The binder covered a surface on an HxlR family DNA-binding transcriptional regulator from Actinomycetes that ran from an arginine-rich helix across a pair of strands to the largely nonpolar loop joining them. All structures and binding effects described here were computed, and they would need experiments to confirm them.

Target sequence: MSSDSVCTRFHVAMELIGARWSGAVIHMIFKGAHRYGDIKAAIPGINDTMLARRLRELESAGLVERRVLATSPVRAEYHLTRMGEELRPALDELVTWSHKWITLPGDHPGQAAG

Starting binder: DMSLKEIFGLFGEAAEKIKKGIREEGDKNPIEHFVAAANKIYKKVMRYVVDNEVDNAGEVFDEALNEFDKAYIKILAAMAAQ

In silico complex, binder last:
């Protein structure tokens, strides 16, 4: 394989997915958190600056799309694109791997069982 | 470099343009056109929030949605007057 071309795409993907909070944001959207406030509330410790930056990056990369709903009142929701949905199996496997190999002093036993 | 107030004002400007289209040109899809315009304005809000590292972005987004809603109501009223 061409080392420069293939390495660049993988590097970009890992910088995107591996950015602080990116996995958590994607995961919460998978679980049905679609409004900005709901996503923020679902991720303890994330601040507005970081959440806004991650959402813009995920949107620019094509993993997440914003849907403005002409309802009463008007709503804005973040949803996974087809590209984002196709990332789900890879992230699920990474979660499984992390529970097997990553040891944290404060791991919650219920989360690991889950 | 637009201020946040100037960006929010774009919702009202878009509504007036859409209302003119309803009155003068028989616009068949005013809601669709407004939603498209609102998406562009929302992108400007997101850029502002990220570029300026706004620490209350959730409140800014809520304000943007309020401005959107006010503009949307004006469009609905214009459609009803047809």
């Amino acid at each position: 394989m061409s080392s420069d071309s293939v390495c660049t795409r993988f590097h970009v993907a890992m910088e995107l997915i591996g950015a602080r909070w990116s996995g958590a944001v994607i995961h919460m959207i998978f679980k049905g958190a679609h409004r900005y406030g709901d996503i923020k509330a679902a991720i303890p410790g994330i601040n507005d600056t970081m959440l806004a930056r991650r959402l813009r990056e995920l949107e620019s990369a094509g993993l997440v799309e914003r849907r403005v709903l002409a309802t009463s009142p008007v709503r804005a929701e973040y949803h996974l694109t087809r590209m984002g949905e196709e990332l789900r199996p890879a992230l699920d496997e990474l979660v499984t791997w992390s529970h097997k190999w990553i040891t944290l002093p404060g791991d919650h036993p219920g989360q690991a069982a889950g | 470099d637009m201020s946040l107030k100037e960006i929010f004002g774009l919702f009202g400007e878009a509504a007036e343009k859409i209302k003119k289209g309803i009155r003068e040109e028989g616009d068949k899809n005013p809601i669709e056109h407004f939603v498209a315009a609102a998406n562009k304005i929302y992108k400007k809000v997101m850029r502002y929030v990220v570029d300026n590292e706004v620490d209350n972005a959730g409140e800014v987004f809520d304000e943007a949605l309020n401005e959107f809603d006010k503009a949307y109501i004006k469009i609905l009223a214009a459609m009803a007057a047809q």

The binder's second helix lay against target Ala52, Arg56, Arg66 and Val68, while its third reached from target Asp48 and Tyr36 to Ala70 and Val74. Each round was compared with the reference, the best design up to that point.

Round 1 introduced G58Y, and predicted binding was weaker. Binder Gly58, near the start of the third helix, had made a backbone hydrogen bond to target Asp48. The variant could not be placed reliably, so crowding by the ring was only a plausible explanation.

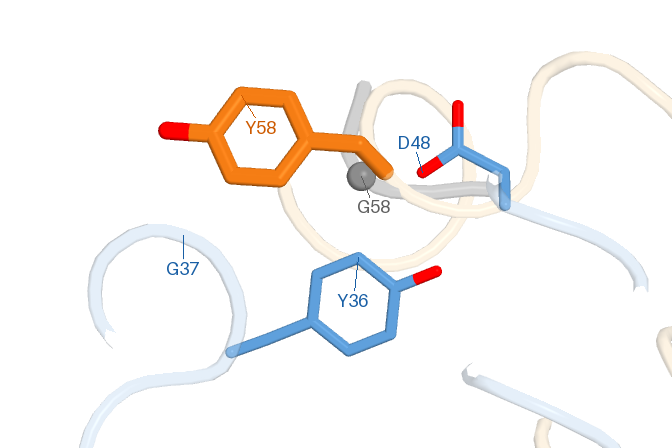
G58Y beside target Tyr36, Gly37 and Asp48, with the old side chain gray, the new one orange and target residues blue. Each close-up shows one of several predicted models, with close polar atoms joined by dashes; only those that persist from model to model count as bonds in the text.

In round 2, E53I/A57S/D69N was predicted to diminish binding. Binder Glu53 had formed a salt bridge with target Arg53, while Ala57 and Asp69 had hydrogen-bonded to target Asp48 and Val74, respectively. Isoleucine cannot form that bridge, but without a dependable model of the complex, no single mutation could be blamed.

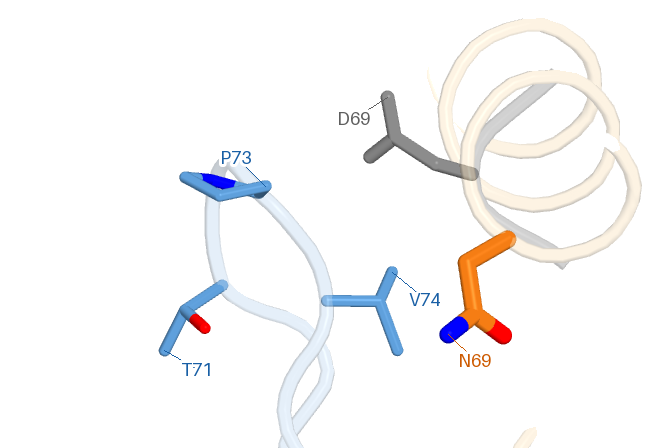
D69N overlaid on the reference pose, near target Thr71, Pro73 and Val74.

With K43D in round 3, predicted binding was much stronger. Lys43 on the binder's second helix had only grazed target Arg66, whereas aspartate formed a salt bridge with it. Trading a like charge for an opposite one probably outweighed the loss of binder Leu65's contact with target Ala76. This variant became the reference.

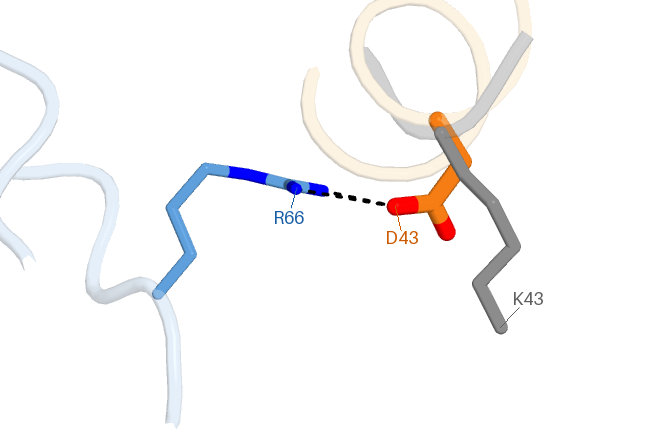
K43D and target Arg66.

Round 4 tested D51G, which left predicted binding about unchanged. Binder Asp51's salt bridge to target Arg56 vanished, and glycine made no lasting contact, suggesting that this bridge contributed little overall. Asp51 was kept.

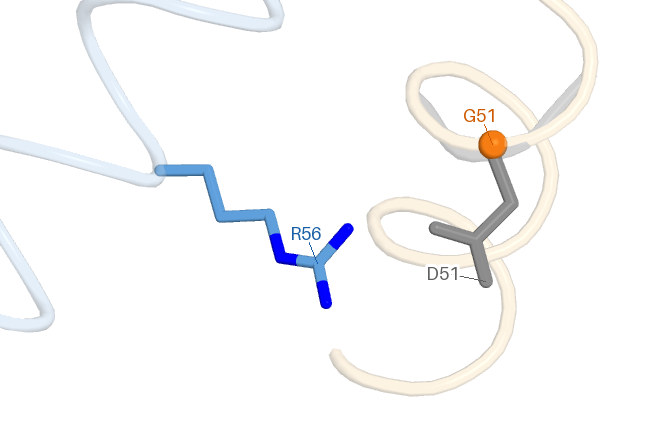
D51G and target Arg56.

N56M/A57G/F61K followed in round 5, and predicted binding was greatly reduced. Binder Asn56 had skimmed target Asp48, Ala57 had bonded to it, and Phe61 had rested against target Tyr36 and Ala52. No reliable arrangement emerged. Replacing an aromatic ring with a charge may have been costly, as may loosening the helix with glycine.

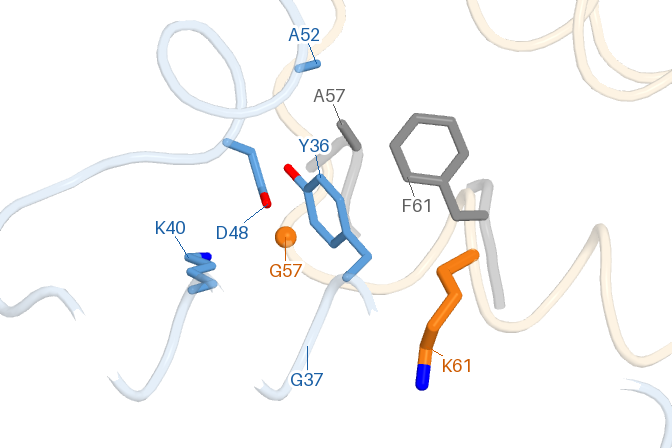
A57G/F61K overlaid on the reference pose, with target Tyr36, Gly37, Lys40, Asp48 and Ala52.

Round 6 brought R47D, predicted to boost binding greatly. Binder Arg47, a helical turn beyond Asp43, had lain against target Arg56, putting positive charges together. Aspartate formed a salt bridge with that arginine, probably turning repulsion into attraction. The mutation joined K43D in the reference.

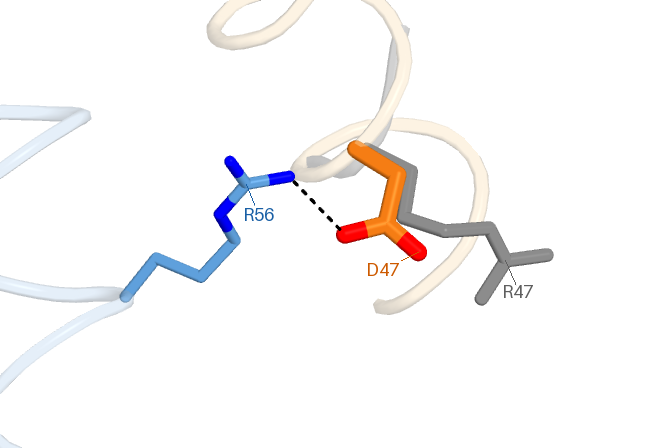
R47D and target Arg56.

For D55R/A57Y/L65F in round 7, predicted binding was far weaker. Binder Asp55 had lightly touched target Asp48 and Thr49, Ala57 had sat against Asp48, and Leu65 had met target Ala76. All the replacements were bulkier and might have crowded the interface, but the variant's placement was too uncertain to tell.

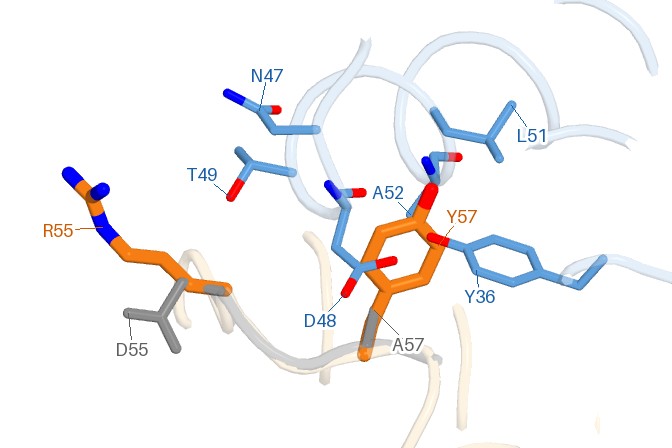
D55R/A57Y overlaid on the reference pose, with target Tyr36, Asn47, Asp48, Thr49, Leu51 and Ala52.

Round 8 combined V35H/D51Q/N56Y and sharply reduced predicted binding. Binder Val35 had nestled against target Val68, which histidine only brushed. Gln51 lost the bridge to target Arg56, although binder Asp43 gained one, and position 56 stayed peripheral. Binder Phe61 also left target Ala52. Since D51G had been tolerated, the lost packing seemed the likelier cause.

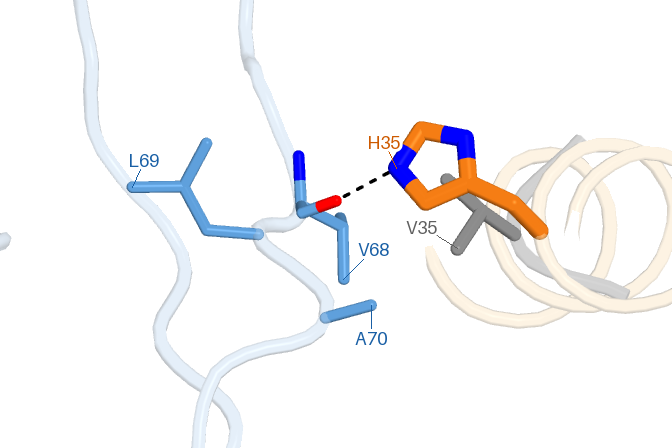
V35H near target Val68, Leu69 and Ala70.

In round 9, Y42Q/D47E/Y72F was predicted to diminish binding substantially. Binder Gln42 gave up tyrosine's packing against target Arg66 and Ala76. Glu47 kept its charge but not the bridge to target Arg56, hinting that length mattered. Phe72, lacking a hydroxyl, lost the hydrogen bond to target Ala70's backbone and also left Val74. These costs could not be separated.

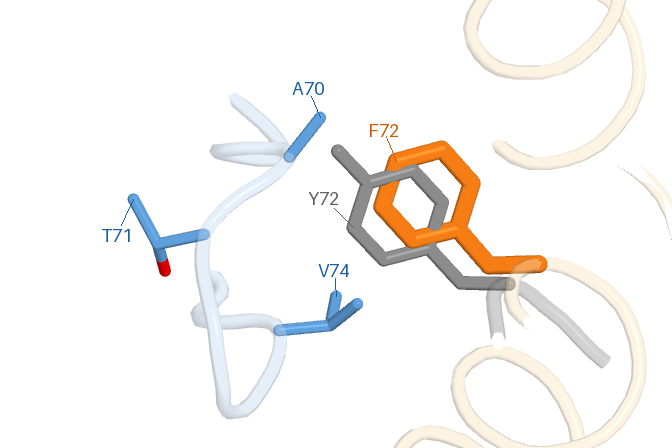
Y72F near target Ala70, Thr71 and Val74.

D55L, in round 10, gave weaker predicted binding. Either side chain at this binder loop position scarcely met target Asp48 and Thr49, but neighboring binder Val54 lost its backbone hydrogen bond to Thr49. Aspartate may therefore have helped shape the loop.

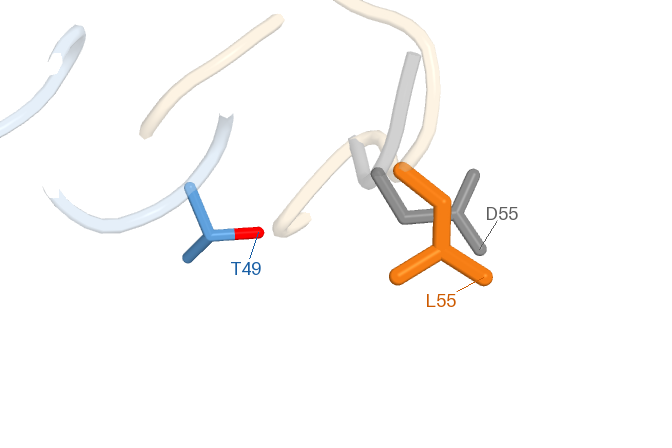
D55L and target Thr49.

Round 11 tried I31Y, and predicted binding was reduced. Tyrosine on the second helix settled against target Ala70, which isoleucine had hardly reached. However, binder Tyr72 lost its hydrogen bond to Ala70, and Val35 left target Val68. The new contact apparently displaced more useful ones.

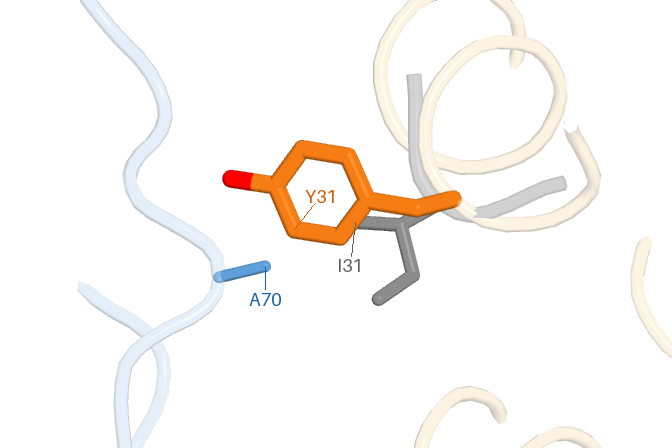
I31Y and target Ala70.

With Y42M/F68A/I73Q in round 12, predicted binding was improved. Binder Met42 stayed against target Arg66 but left Ala76. Ala68 surrendered phenylalanine's packing against target Val68 and Val74, while position 73 gained a glancing contact with target Ser72. Binder Phe34 and Ala38 now met target Val74 and Val68, respectively, so less bulk may have let the second helix settle closer. The mutations entered the reference together, their individual effects unknown.

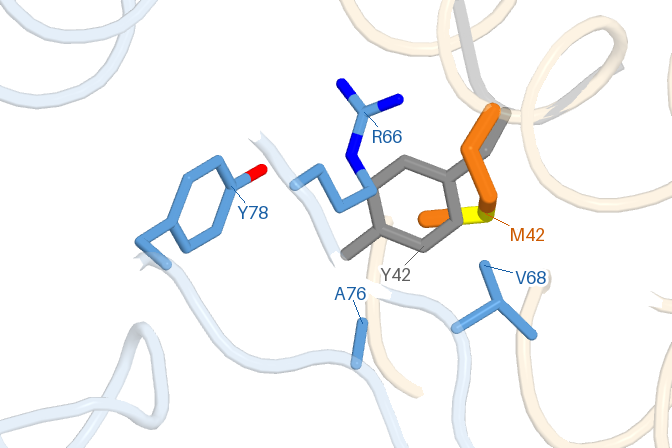
Y42M among target Arg66, Val68, Ala76 and Tyr78.

Round 13, E25D/N39Q/A80K, made little difference to predicted binding. Binder Gln39 remained against target Val68 but lost asparagine's hydrogen bonds to Arg66, and binder Val35 slipped off Val68. Positions 25 and 80 stayed clear of the target. The contacts did not explain why these losses were tolerated, and the reference stood.

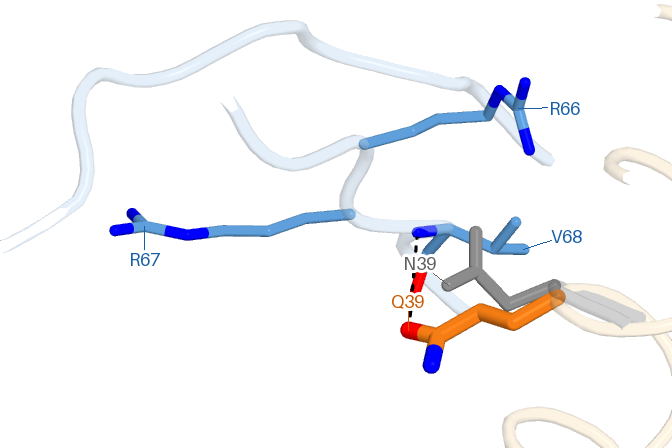
N39Q beside target Arg66, Arg67 and Val68.

After A38L/G58P/F61Y in round 14, predicted binding was much weaker. Binder Leu38 and Tyr61 still met target Val68 and Tyr36, respectively. Pro58 touched target Tyr36 and Lys40 but, lacking an amide hydrogen, lost the backbone bond to Asp48. Binder Asn56 bonded to Asp48 instead, yet Phe34, Met46 and Val54 each lost contacts. Proline was a plausible but unproven cause.

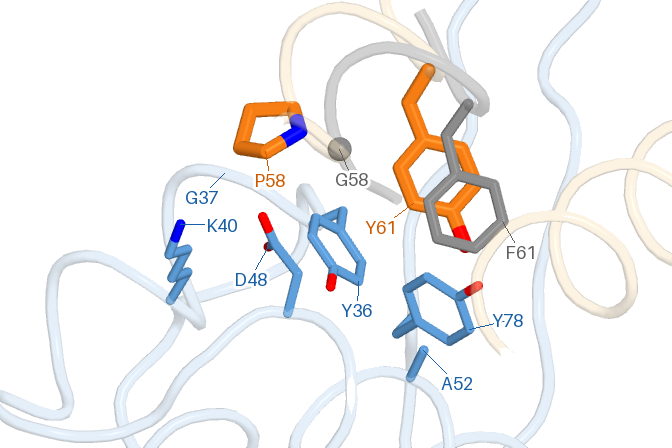
G58P/F61Y with target Tyr36, Gly37, Lys40, Asp48, Ala52 and Tyr78.

Round 15 tested N39Q/D43S/N66E, and predicted binding was essentially unchanged. Binder Gln39 hydrogen-bonded to target Val68's backbone in place of Arg66, and binder position 66 remained out of contact. Ser43 replaced the salt bridge to target Arg66 with a hydrogen bond and removed a like charge near target Glu59, effects that may have balanced. Much of K43D's benefit could thus have come from removing lysine. The reference was retained.

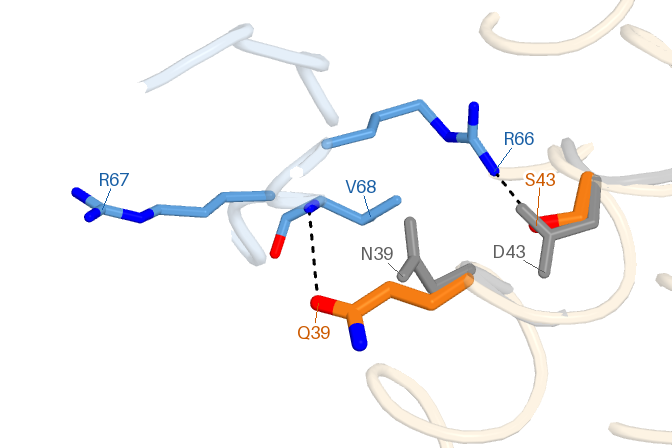
N39Q/D43S beside target Arg66, Arg67 and Val68.

Y72I in round 16 held predicted binding about level. Isoleucine lost the hydrogen bond to target Ala70 but still covered Ala70 and Val74, while binder Phe34 and Ala38 lost their contacts. Nonpolar coverage of this loop seemed more important than the hydroxyl. Tyr72 stayed in the reference.

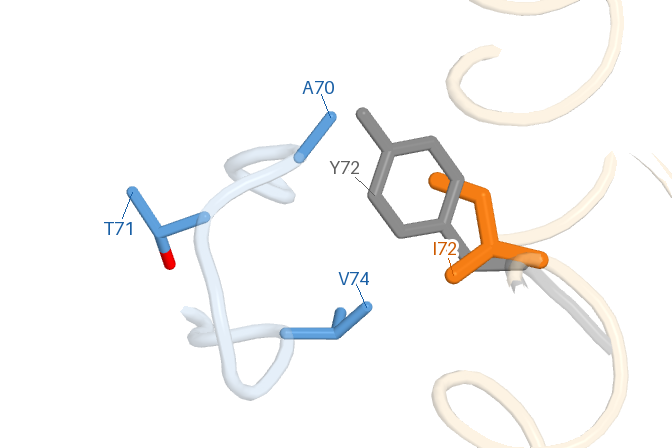
Y72I near target Ala70, Thr71 and Val74.

In round 17, M46R had no clear effect on predicted binding and was not adopted. Binder Met46 had lain against target Ala52 and Arg56. Arginine kept the Arg56 contact and bridged to target Glu59, but approached the positive Arg66, which lost a hydrogen bond to binder Asn39. Gains and losses probably canceled.

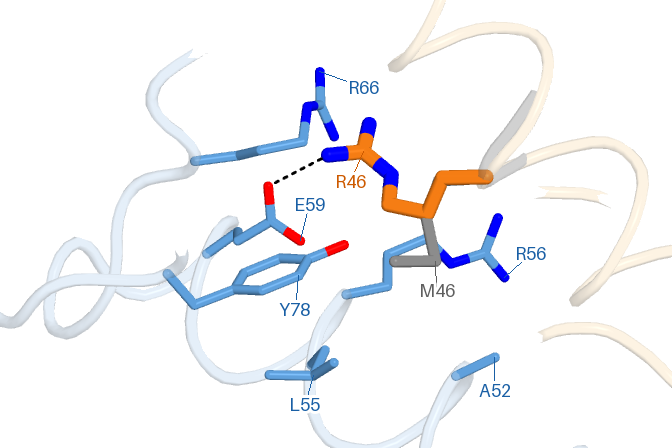
M46R among target Ala52, Leu55, Arg56, Glu59, Arg66 and Tyr78.

Round 18 introduced M46L, with predicted binding about the same. Leucine reproduced methionine's contacts with target Ala52 and Arg56, as suited a similarly sized nonpolar side chain. Met46 was kept.

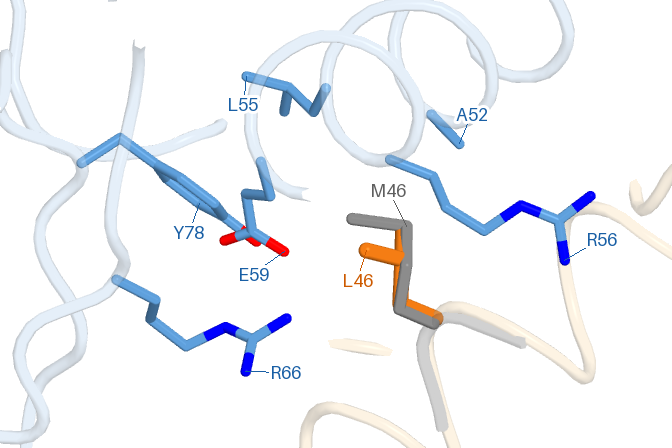
M46L among target Ala52, Leu55, Arg56, Glu59, Arg66 and Tyr78.

The best design was the round 12 variant, carrying Y42M/K43D/R47D/F68A/I73Q. Its interface was modelled with confidence, and its predicted binding was far stronger than that of the starting binder.

Final binder: DMSLKEIFGLFGEAAEKIKKGIREEGDKNPIEHFVAAANKIMDKVMDYVVDNEVDNAGEVFDEALNEADKAYQKILAAMAAQ

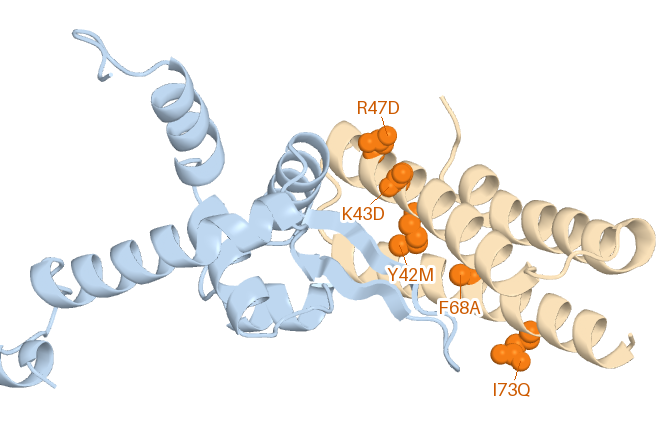
The final complex, with the target pale blue, the binder pale orange and side chains that differ from the start as orange spheres.

Above all, the predictions favored a second helix that complemented the target's arginines, with aspartate at binder position 47 facing Arg56 and aspartate, or perhaps serine, at 43 facing Arg66. Positive charges at these positions were best avoided, whereas 46 and 51 were more forgiving.

They also favored closely fitted nonpolar side chains: binder Phe34, Val35 and Ala38 over target Val68 and Val74, tyrosine or isoleucine at 72 over target Ala70 and Val74, and Phe61 against target Tyr36. Binder Met42, Ala68 and Gln73 were supported as a set. The stretch from binder Val54 to Gly58 fared best with Asp55 retained and small residues at 57 and 58, preserving backbone hydrogen bonds to target Asp48 and Thr49. Tyrosine at binder position 31 or 58 reduced predicted binding, a caution against adding bulk where it could disturb existing contacts.